Reading a predicted interface: a minibinder against an alphaproteobacterial TPR protein

The target is a tetratricopeptide repeat protein from Alphaproteobacteria, possibly one domain of a longer chain. Repeats of this family are pairs of helices that often serve as docking surfaces for other proteins. All structures and outcomes here are computed by a structure prediction model; none has been measured in an assay.

Target sequence: MKYLFISALIASPVFADTCPPAKDYSAELAELAIAANKASDEREGRIVSDKMWDVWLRAPDEASQKKLDYGMRQRARNDFTGAYQSFDSLVSYCPLYAEGYNQRAFISYLTKDYAAALDDLNSALKLSPNHVAAQSGRALTLMNLGQLAEARLQLQAALKNNPWLSERALLDKGAPLAIKGEDI

The binder is a 90-residue minibinder with three helices. Its starting sequence is the first running best.

Starting design: DDDDEFTELVKEVRDIENPEEAWPILLEIIVEHRFFSSDYYSARRYRYRNDDDDDDDDDDDDDDYIYIINQMQRYRRAFRRLKSILNRKR

In silico complex, binder last:
Amino acid sequence: MKYLFISALIASPVFADTCPPAKDYSAELAELAIAANKASDEREGRIVSDKMWDVWLRAPDEASQKKLDYGMRQRARNDFTGAYQSFDSLVSYCPLYAEGYNQRAFISYLTKDYAAALDDLNSALKLSPNHVAAQSGRALTLMNLGQLAEARLQLQAALKNNPWLSERALLDKGAPLAIKGEDI
Amino acid sequence: DDDDEFTELVKEVRDIENPEEAWPILLEIIVEHRFFSSDYYSARRYRYRNDDDDDDDDDDDDDDYIYIINQMQRYRRAFRRLKSILNRKR
């Protein structure tokens, strides 16, 4: 036999070319939303919020996980150009993974491109309607676009899923999203 | 208790007469808190995965801890700046 047939090389190409479907974590996230609403203090609420992040950061495969993690490290170094490119690559590879859009939106938000951030947050929420961090990120983005009524509604929807969000302070008296008729 | 400083800071903002000066900085801290939370879980996940059975220690893991410490310092500096603004308003 002049050639061992290269079964190992042939067996891998389809795996490398295609992002698998994102897993459906909606039941686990629904349980966490119930736990957040039952939490008795800020510390318990924060523990539940942290568990939600563990779920959202589960990328569909190892290749997408590496893109996500690398982009987050680049963002942490303030390499926003590099981080955007990593998240853009992640979205291109896994167009049905909501967190790719959420993370790319956060880079756009940090660089003050609120219109691009809003587009990506809309895409994230189409894929995962109750993604609390995307909901709160959309509220922040709308607030910066001057759309205060819609920002308030979006933040209220986020708080139904996690009442312990730091962003809840934006609804307090004197805060940017406060309802003025309720100052008393 | 040691992680509740943000909650106390928000309460202090609500008590000042003119919070419009404080809210831009508090918004920065809210954004840094999102930043810190997601990066903290990425770094913790990475450390938890590394068992003590490895002998090929390039120790890139130490860079992750320094990175987290640096993020905590950024958060603390923003927090101190906001506290300074609030103290001037009392």
């Amino acid at each position: 036999m002049k050639y061992l047939f290269i079964s190992a090389l042939i067996a891998s190409p389809v795996f490398a070319d295609t992002c698998p479907p994102a897993k459906d974590y909606s039941a686990e996230l629904a349980e966490l939303a119930i736990a957040a609403n039952k939490a008795s203090d800020e510390r318990e609420g924060r523990i539940v919020s942290d568990k939600m992040w563990d779920v959202w950061l589960r990328a569909p495969d190892e290749a997408s996980q590496k893109k996500l993690d690398y982009g987050m490290r680049q963002r942490a170094r303030n390499d926003f150009t590099g981080a955007y490119q990593s998240f853009d690559s992640l979205v291109s590879y896994c167009p049905l993974y909501a967190e790719g859009y959420n993370q790319r939106a956060f880079i756009s938000y940090l660089t003050k491109d609120y219109a691009a951030a809003l587009d990506d947050l809309n895409s994230a929420l189409k894929l995962s309607p109750n993604h609390v961090a995307a909901q709160s990120g959309r509220a922040l983005t709308l607030m910066n676009l001057g759309q205060l009524a819609e920002a308030r509604l979006q933040l209220q929807a986020a708080l139904k899923n996690n009442p312990w969000l730091s962003e809840r302070a934006l609804l307090d008296k004197g805060a940017p999203l406060a309802i003025k008729g309720e100052d008393i | 208790d040691d992680d509740d400083e943000f909650t106390e800071l928000v309460k202090e903002v609500r008590d000042i007469e003119n919070p419009e000066e404080a809210w831009p900085i508090l918004l920065e801290i809210i954004v840094e808190h999102r930043f810190f939370s997601s990066d903290y879980y990425s770094a913790r996940r990475y450390r938890y995965r590394n068992d003590d059975d490895d002998d090929d220690d390039d120790d890139d893991d130490d860079d992750d801890y320094i990175y987290i410490i640096n993020q905590m310092q950024r958060y603390r500096r923003a927090f101190r700046r906001l506290k300074s603004i609030l103290n001037r308003k009392r």

In the starting model, the binder's helix 2 lies along the target and makes most of the contacts. Near its beginning, W23 sits against the target's A169, L170, A175 and P176. Midway, R34 forms a salt bridge with the target's E167 and hydrogen bonds at A133 and S136, while F35 rests on R75 and F106. Further along, S38 and D39 meet R75, Y41 meets D50, and R45 pairs with D69. Helix 1 adds charged contacts, D3 and D4 with the target's R46 and R14 with D172. Helix 3 adds D64 with R73 and Y67 against A76.

Binder residue 38, in the middle of helix 2, is a serine touching the target's W53 and hydrogen-bonding to R75. What happens with S38Q?

S38Q brings a predicted gain and becomes the running best. Q38 keeps both of the serine's contacts and adds M72 and a hydrogen bond to Q103 of the target. A likely reason is size: glutamine is longer than serine yet still polar, so it can reach more neighbors.

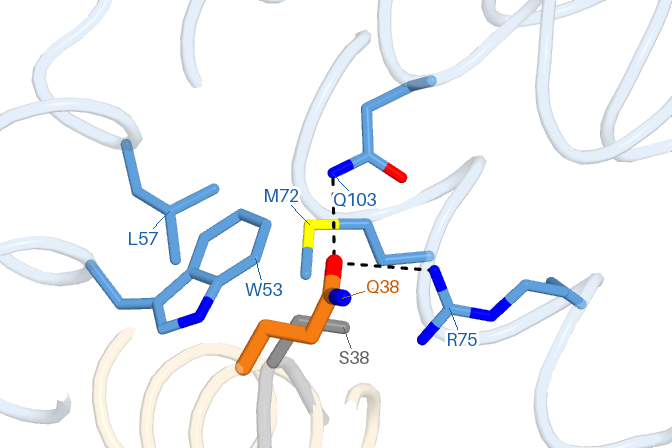
S38Q in close-up, with the old side chain gray, the new one orange, and the target's W53, L57, M72, R75 and Q103 blue. Each close-up shows one of several predicted models, with close polar atoms joined by dashes; a bond that most other predictions lack is treated as absent in the text.

Now the same position and its neighbor change together, both to hydrophobic residues. How does Q38V + D39F fare?

Q38V + D39F is a predicted loss, so the running best stays. V38 keeps only W53, giving up M72 and the hydrogen bonds to the target's R75 and Q103. F39 gains A76 but loses the salt bridge that D39 made with R75. Valine's side chain cannot hydrogen-bond, which probably hurts among these polar partners, though the pair does not show how much each mutation contributes.

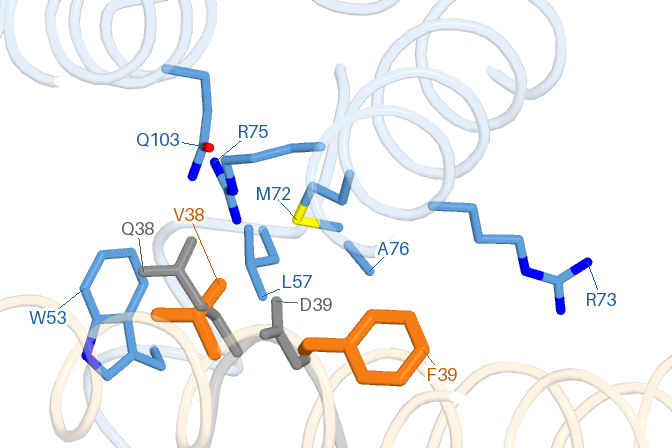
Q38V and D39F in close-up, with the target's W53, L57, M72, R73, R75, A76 and Q103.

Binder residue F35 lies on helix 2 against the target's R75 and F106. Does it need its aromatic ring, or will F35L do?

F35L comes out about level, and the running best is kept. L35 still covers R75 and F106 and also reaches the target's L110, while R45 elsewhere on the binder loses its contact with L57. Both side chains are large and hydrophobic, which may be why the exchange matters so little.

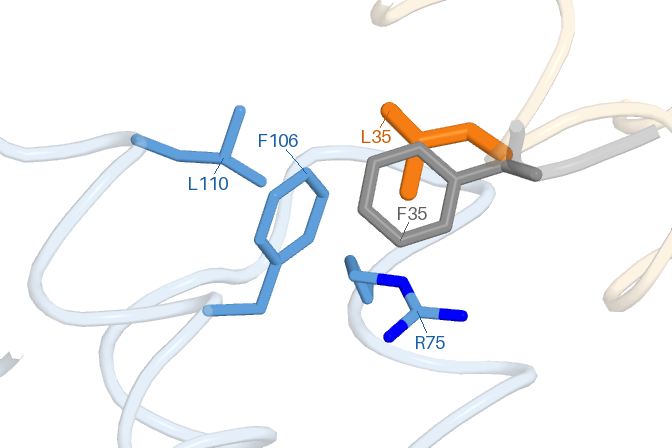
F35L in close-up, with the target's R75, F106 and L110.

Two binder positions without steady target contacts come next, one on helix 2 and one on helix 3. What does A43L + K83I do?

A43L + K83I comes out ahead in the prediction and is carried forward. L43 still has no steady target contact, but I83 now meets the target's A169, a reasonable match of hydrophobic surfaces. The whole binder also shifts: Q38 gains F106 and D39 gains A76, while F6 and V10 on helix 1 lose S166 and A169. With so much moving, neither mutation can claim the gain.

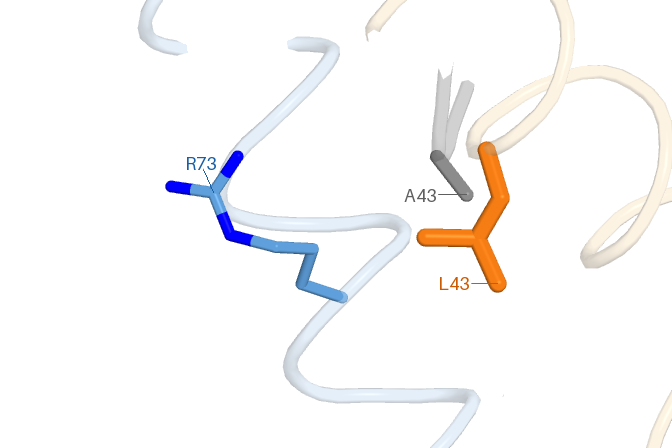
A43L in close-up, with the target's R73.

On helix 3 of the running best, binder R76 lies against the target's R46, a like charge, and R80 forms a salt bridge with E42 while also sitting near R46. Would two tyrosines be better, as in R76Y + R80Y?

R76Y + R80Y falls behind in the prediction and is not kept. Y76 looks well placed, with hydrogen bonds to the target's E42 and R168 and contact with S166, whereas Y80 only grazes R168 and the salt bridge to E42 is gone. These contacts are mixed and do not settle why the pair loses.

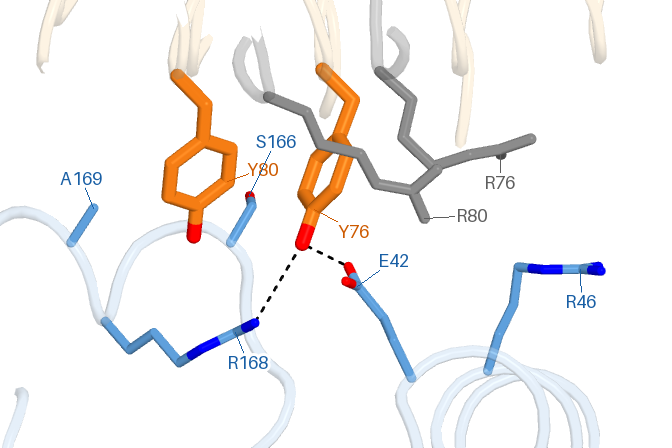
R76Y and R80Y in close-up, with the target's E42, R46, S166, R168 and A169.

Back on helix 2, binder V31 touches the target's Y109, and R34 combines its salt bridge to E167 with hydrogen bonds at A133 and S136 and contact with F106. What follows from V31Y + R34L?

V31Y + R34L is a large predicted loss, and the running best is unchanged. The model no longer places the binder with confidence, so the new contacts cannot be read. Leucine has no charge to pair with E167 and cannot replace the arginine's hydrogen bonds, a plausible part of the damage, but the bulkier Y31 may share the blame.

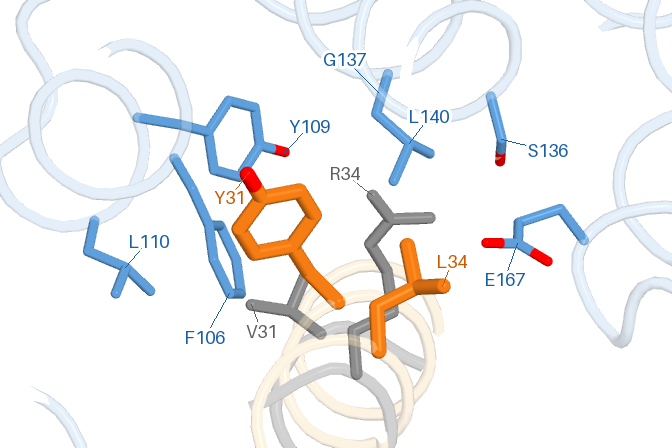
V31Y and R34L in close-up, with the target's F106, Y109, L110, S136, G137, L140 and E167.

Binder L27, nearer the start of helix 2, sits on the target's M143. Does a change of shape alone matter, as in L27I?

L27I gives a predicted gain and becomes the running best. I27 keeps M143 and adds the target's L170. Nearby, I30 gains S166 and Q38 gains R75, while W23 gives up A169. Leucine and isoleucine are equally hydrophobic in broad terms, so the branched shape probably fits this greasy patch a little better.

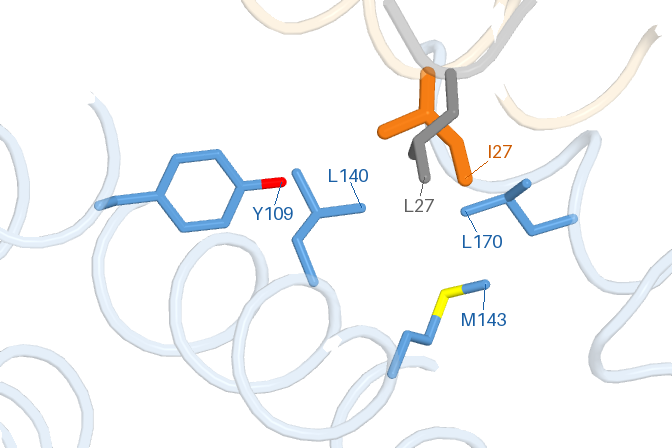
L27I in close-up, with the target's Y109, L140, M143 and L170.

Two more helix 2 residues change to leucine: I30, which rests on the target's S166 and E167, and R44, which forms salt bridges with D50 and D54. What becomes of I30L + R44L?

I30L + R44L falls far behind in the prediction, and the running best stands. L30 keeps the same two target contacts, but L44 has none that are steady. W23 regains A169 and R45 gains a hydrogen bond to the backbone of L57, without rescuing the design. Losing a positive charge beside two acidic residues is the likelier cause, though the two mutations were not tested apart.

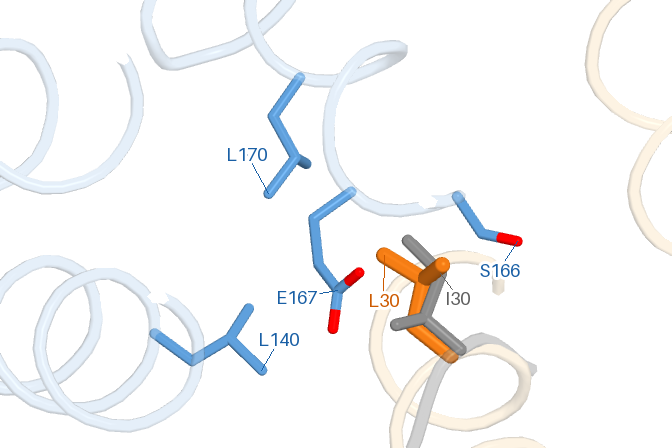
I30L in close-up, with the target's L140, S166, E167 and L170.

Binder D39 now holds a salt bridge with the target's R75 and touches A76, while F79 on helix 3 lies against S166 and A169. What does D39H + F79Y change?

D39H + F79Y comes out ahead in the prediction and is carried forward. H39 trades the salt bridge for contact with the target's R73 and A76. Y79 gives up A169 but keeps S166 and adds a hydrogen bond to its backbone. Tyrosine's hydroxyl makes that bond possible where phenylalanine has none, a likely help, yet the gain belongs to the pair.

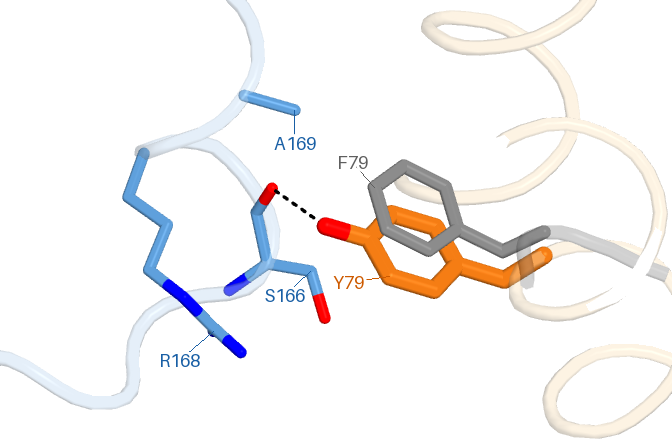
F79Y in close-up, with the target's S166, R168 and A169.

At the start of the binder, D4 has no steady target contact in the running best. Does lengthening it, D4E, make a difference?

D4E makes next to no predicted difference, and the running best stays. E4 also lacks a steady contact; the one change noted is R90 touching the target's K173. Since the charge is the same and the position is idle, a flat result is unsurprising.

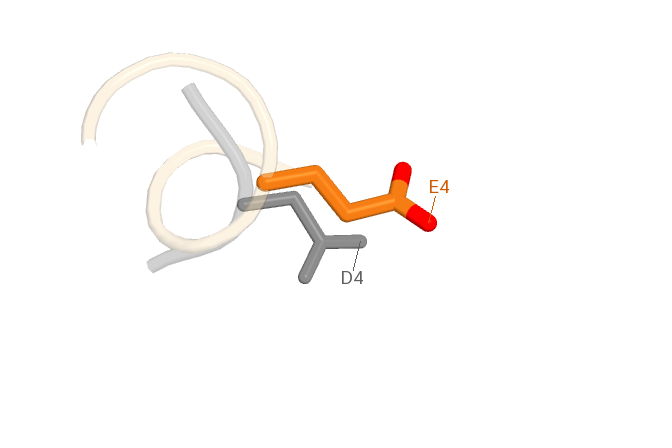
D4E in close-up, with no target residue near enough to be drawn.

Binder H39 lies against the target's R73 and A76. Would a fully hydrophobic ring serve better there, as in H39F?

H39F is a predicted loss and is dropped. Oddly, F39 touches more than H39 did, keeping R73 and A76 and adding M72, while F35 gains F106. Contact counting does not explain the result. Perhaps a polar ring is better suited than a greasy one beside the charged R73.

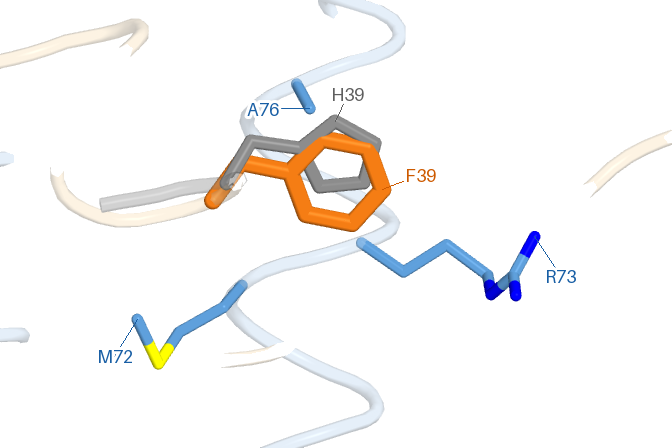
H39F in close-up, with the target's M72, R73 and A76.

Near the end of helix 2, binder R45 forms a salt bridge with the target's D69, and Y48 has no steady contact. What does R45H + Y48R do?

R45H + Y48R brings a large predicted loss, leaving the running best in place. H45 makes only slight contact with the target's D54, L57 and Q65, and the bridge to D69 is lost. R48 does gain a salt bridge with D54, but R44 loses its own to the same residue. The binder shifts, and helix 1 regains contacts with R46, S166 and D172. Weaker charge pairing at position 45 may contribute, though the mutations cannot be separated.

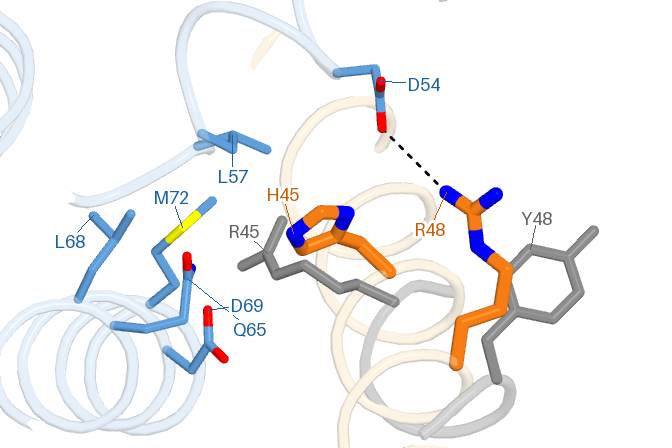
R45H and Y48R in close-up, with the target's D54, L57, Q65, L68, D69 and M72.

Binder R76 still lies against the target's R46, and R90, in the loop at the chain's end, forms a salt bridge with D172. How does R76K + R90P turn out?

R76K + R90P falls far behind in the prediction and is not kept. Neither K76 nor P90 has a steady target contact. The binder shifts too: D3, F6 and V10 gain contacts, but Y79 loses both its contact and its hydrogen bond at S166. The contacts do not show which change sets this off.

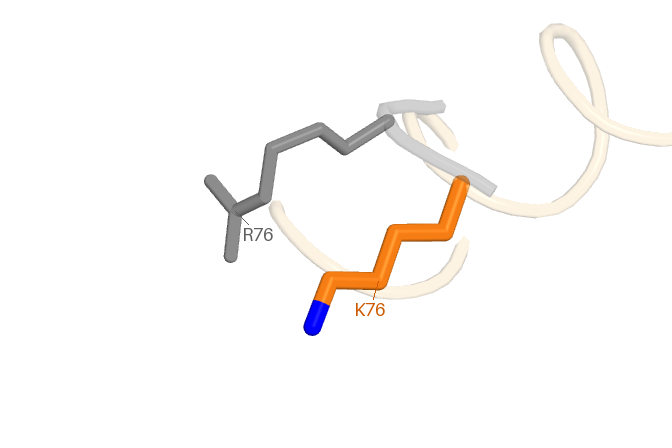
R76K in close-up, with the old binder laid onto the new pose and no target residue near enough to be drawn.

The loop position can be tested alone. Does R90Q, which removes the charge facing the target's D172, hurt by itself?

R90Q leaves the prediction about where it was, and the running best is retained. Q90 has no steady contact, so the salt bridge to D172 is lost at little apparent cost. One inference is that a bridge at the flexible chain end adds little, so its absence alone probably does not account for the loss with R76K + R90P.

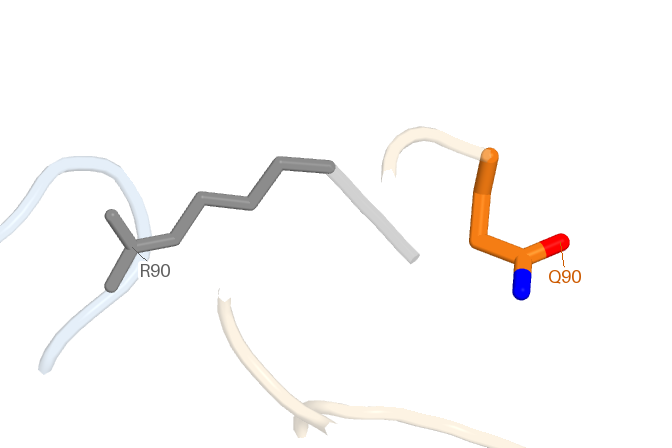
R90Q in close-up, with the old binder laid onto the new pose and no target residue near enough to be drawn.

Binder R80, on helix 3, no longer has a steady target contact in the running best. What if its charge is reversed, with R80D?

R80D is roughly a tie in the prediction, so the running best stays as it is. D80 sits near the target's E42, a like charge, which should not help. Elsewhere, R45 gains L57 and R90 gains a hydrogen bond to the backbone of K173, while V31 loses F106. R80 had little contact to lose, which may explain the small effect.

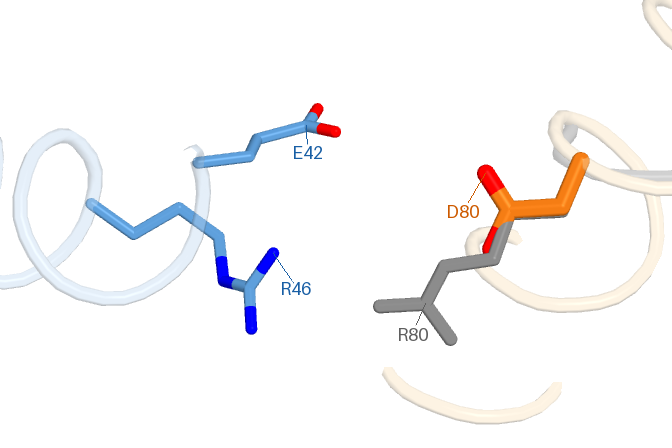
R80D in close-up, with the target's E42 and R46.

The overall best is therefore the design that carries S38Q, A43L + K83I, L27I and D39H + F79Y. It is predicted to be far better than the starting design, with a confidently modelled interface.

Final design: DDDDEFTELVKEVRDIENPEEAWPILIEIIVEHRFFSQHYYSLRRYRYRNDDDDDDDDDDDDDDYIYIINQMQRYRRAYRRLISILNRKR

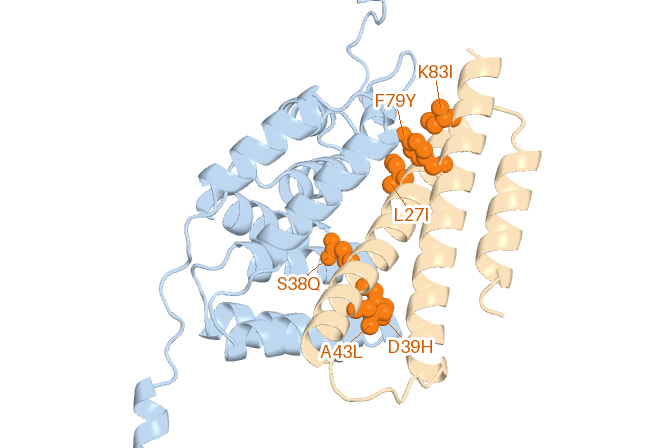
The whole final complex, with the target pale blue, the binder pale orange, and the side chains that differ from the start shown as orange spheres.

What does this target want from a binder? The predictions favor a helix 2 that alternates greasy and charged contacts. Toward its start, W23, never varied here, sits by the target's G174, A175 and P176, and isoleucine at 27 is favored over leucine near L170. Position 35 accepts phenylalanine or leucine. Position 38 favors a long polar side chain, glutamine, that can reach R75 and Q103. At 39, histidine is favored and phenylalanine does poorly in both trials that include it.

Arginines matter where the target is acidic: R34 faces E167, R44 faces D54 and R45 faces D69. Every trial that replaces one of them is a large predicted loss, although each also changes a second residue. On helix 3, tyrosine at 79 and isoleucine at 83 look useful, but each arrived with a partner. Changing R76 went badly twice, also in company, for reasons the contacts leave open. Positions 4, 80 and 90 tolerate the single changes tried, so they offer little leverage. The predictions favor avoiding greasy replacements at 38 and 39, and keeping the positive charges at 34, 44 and 45.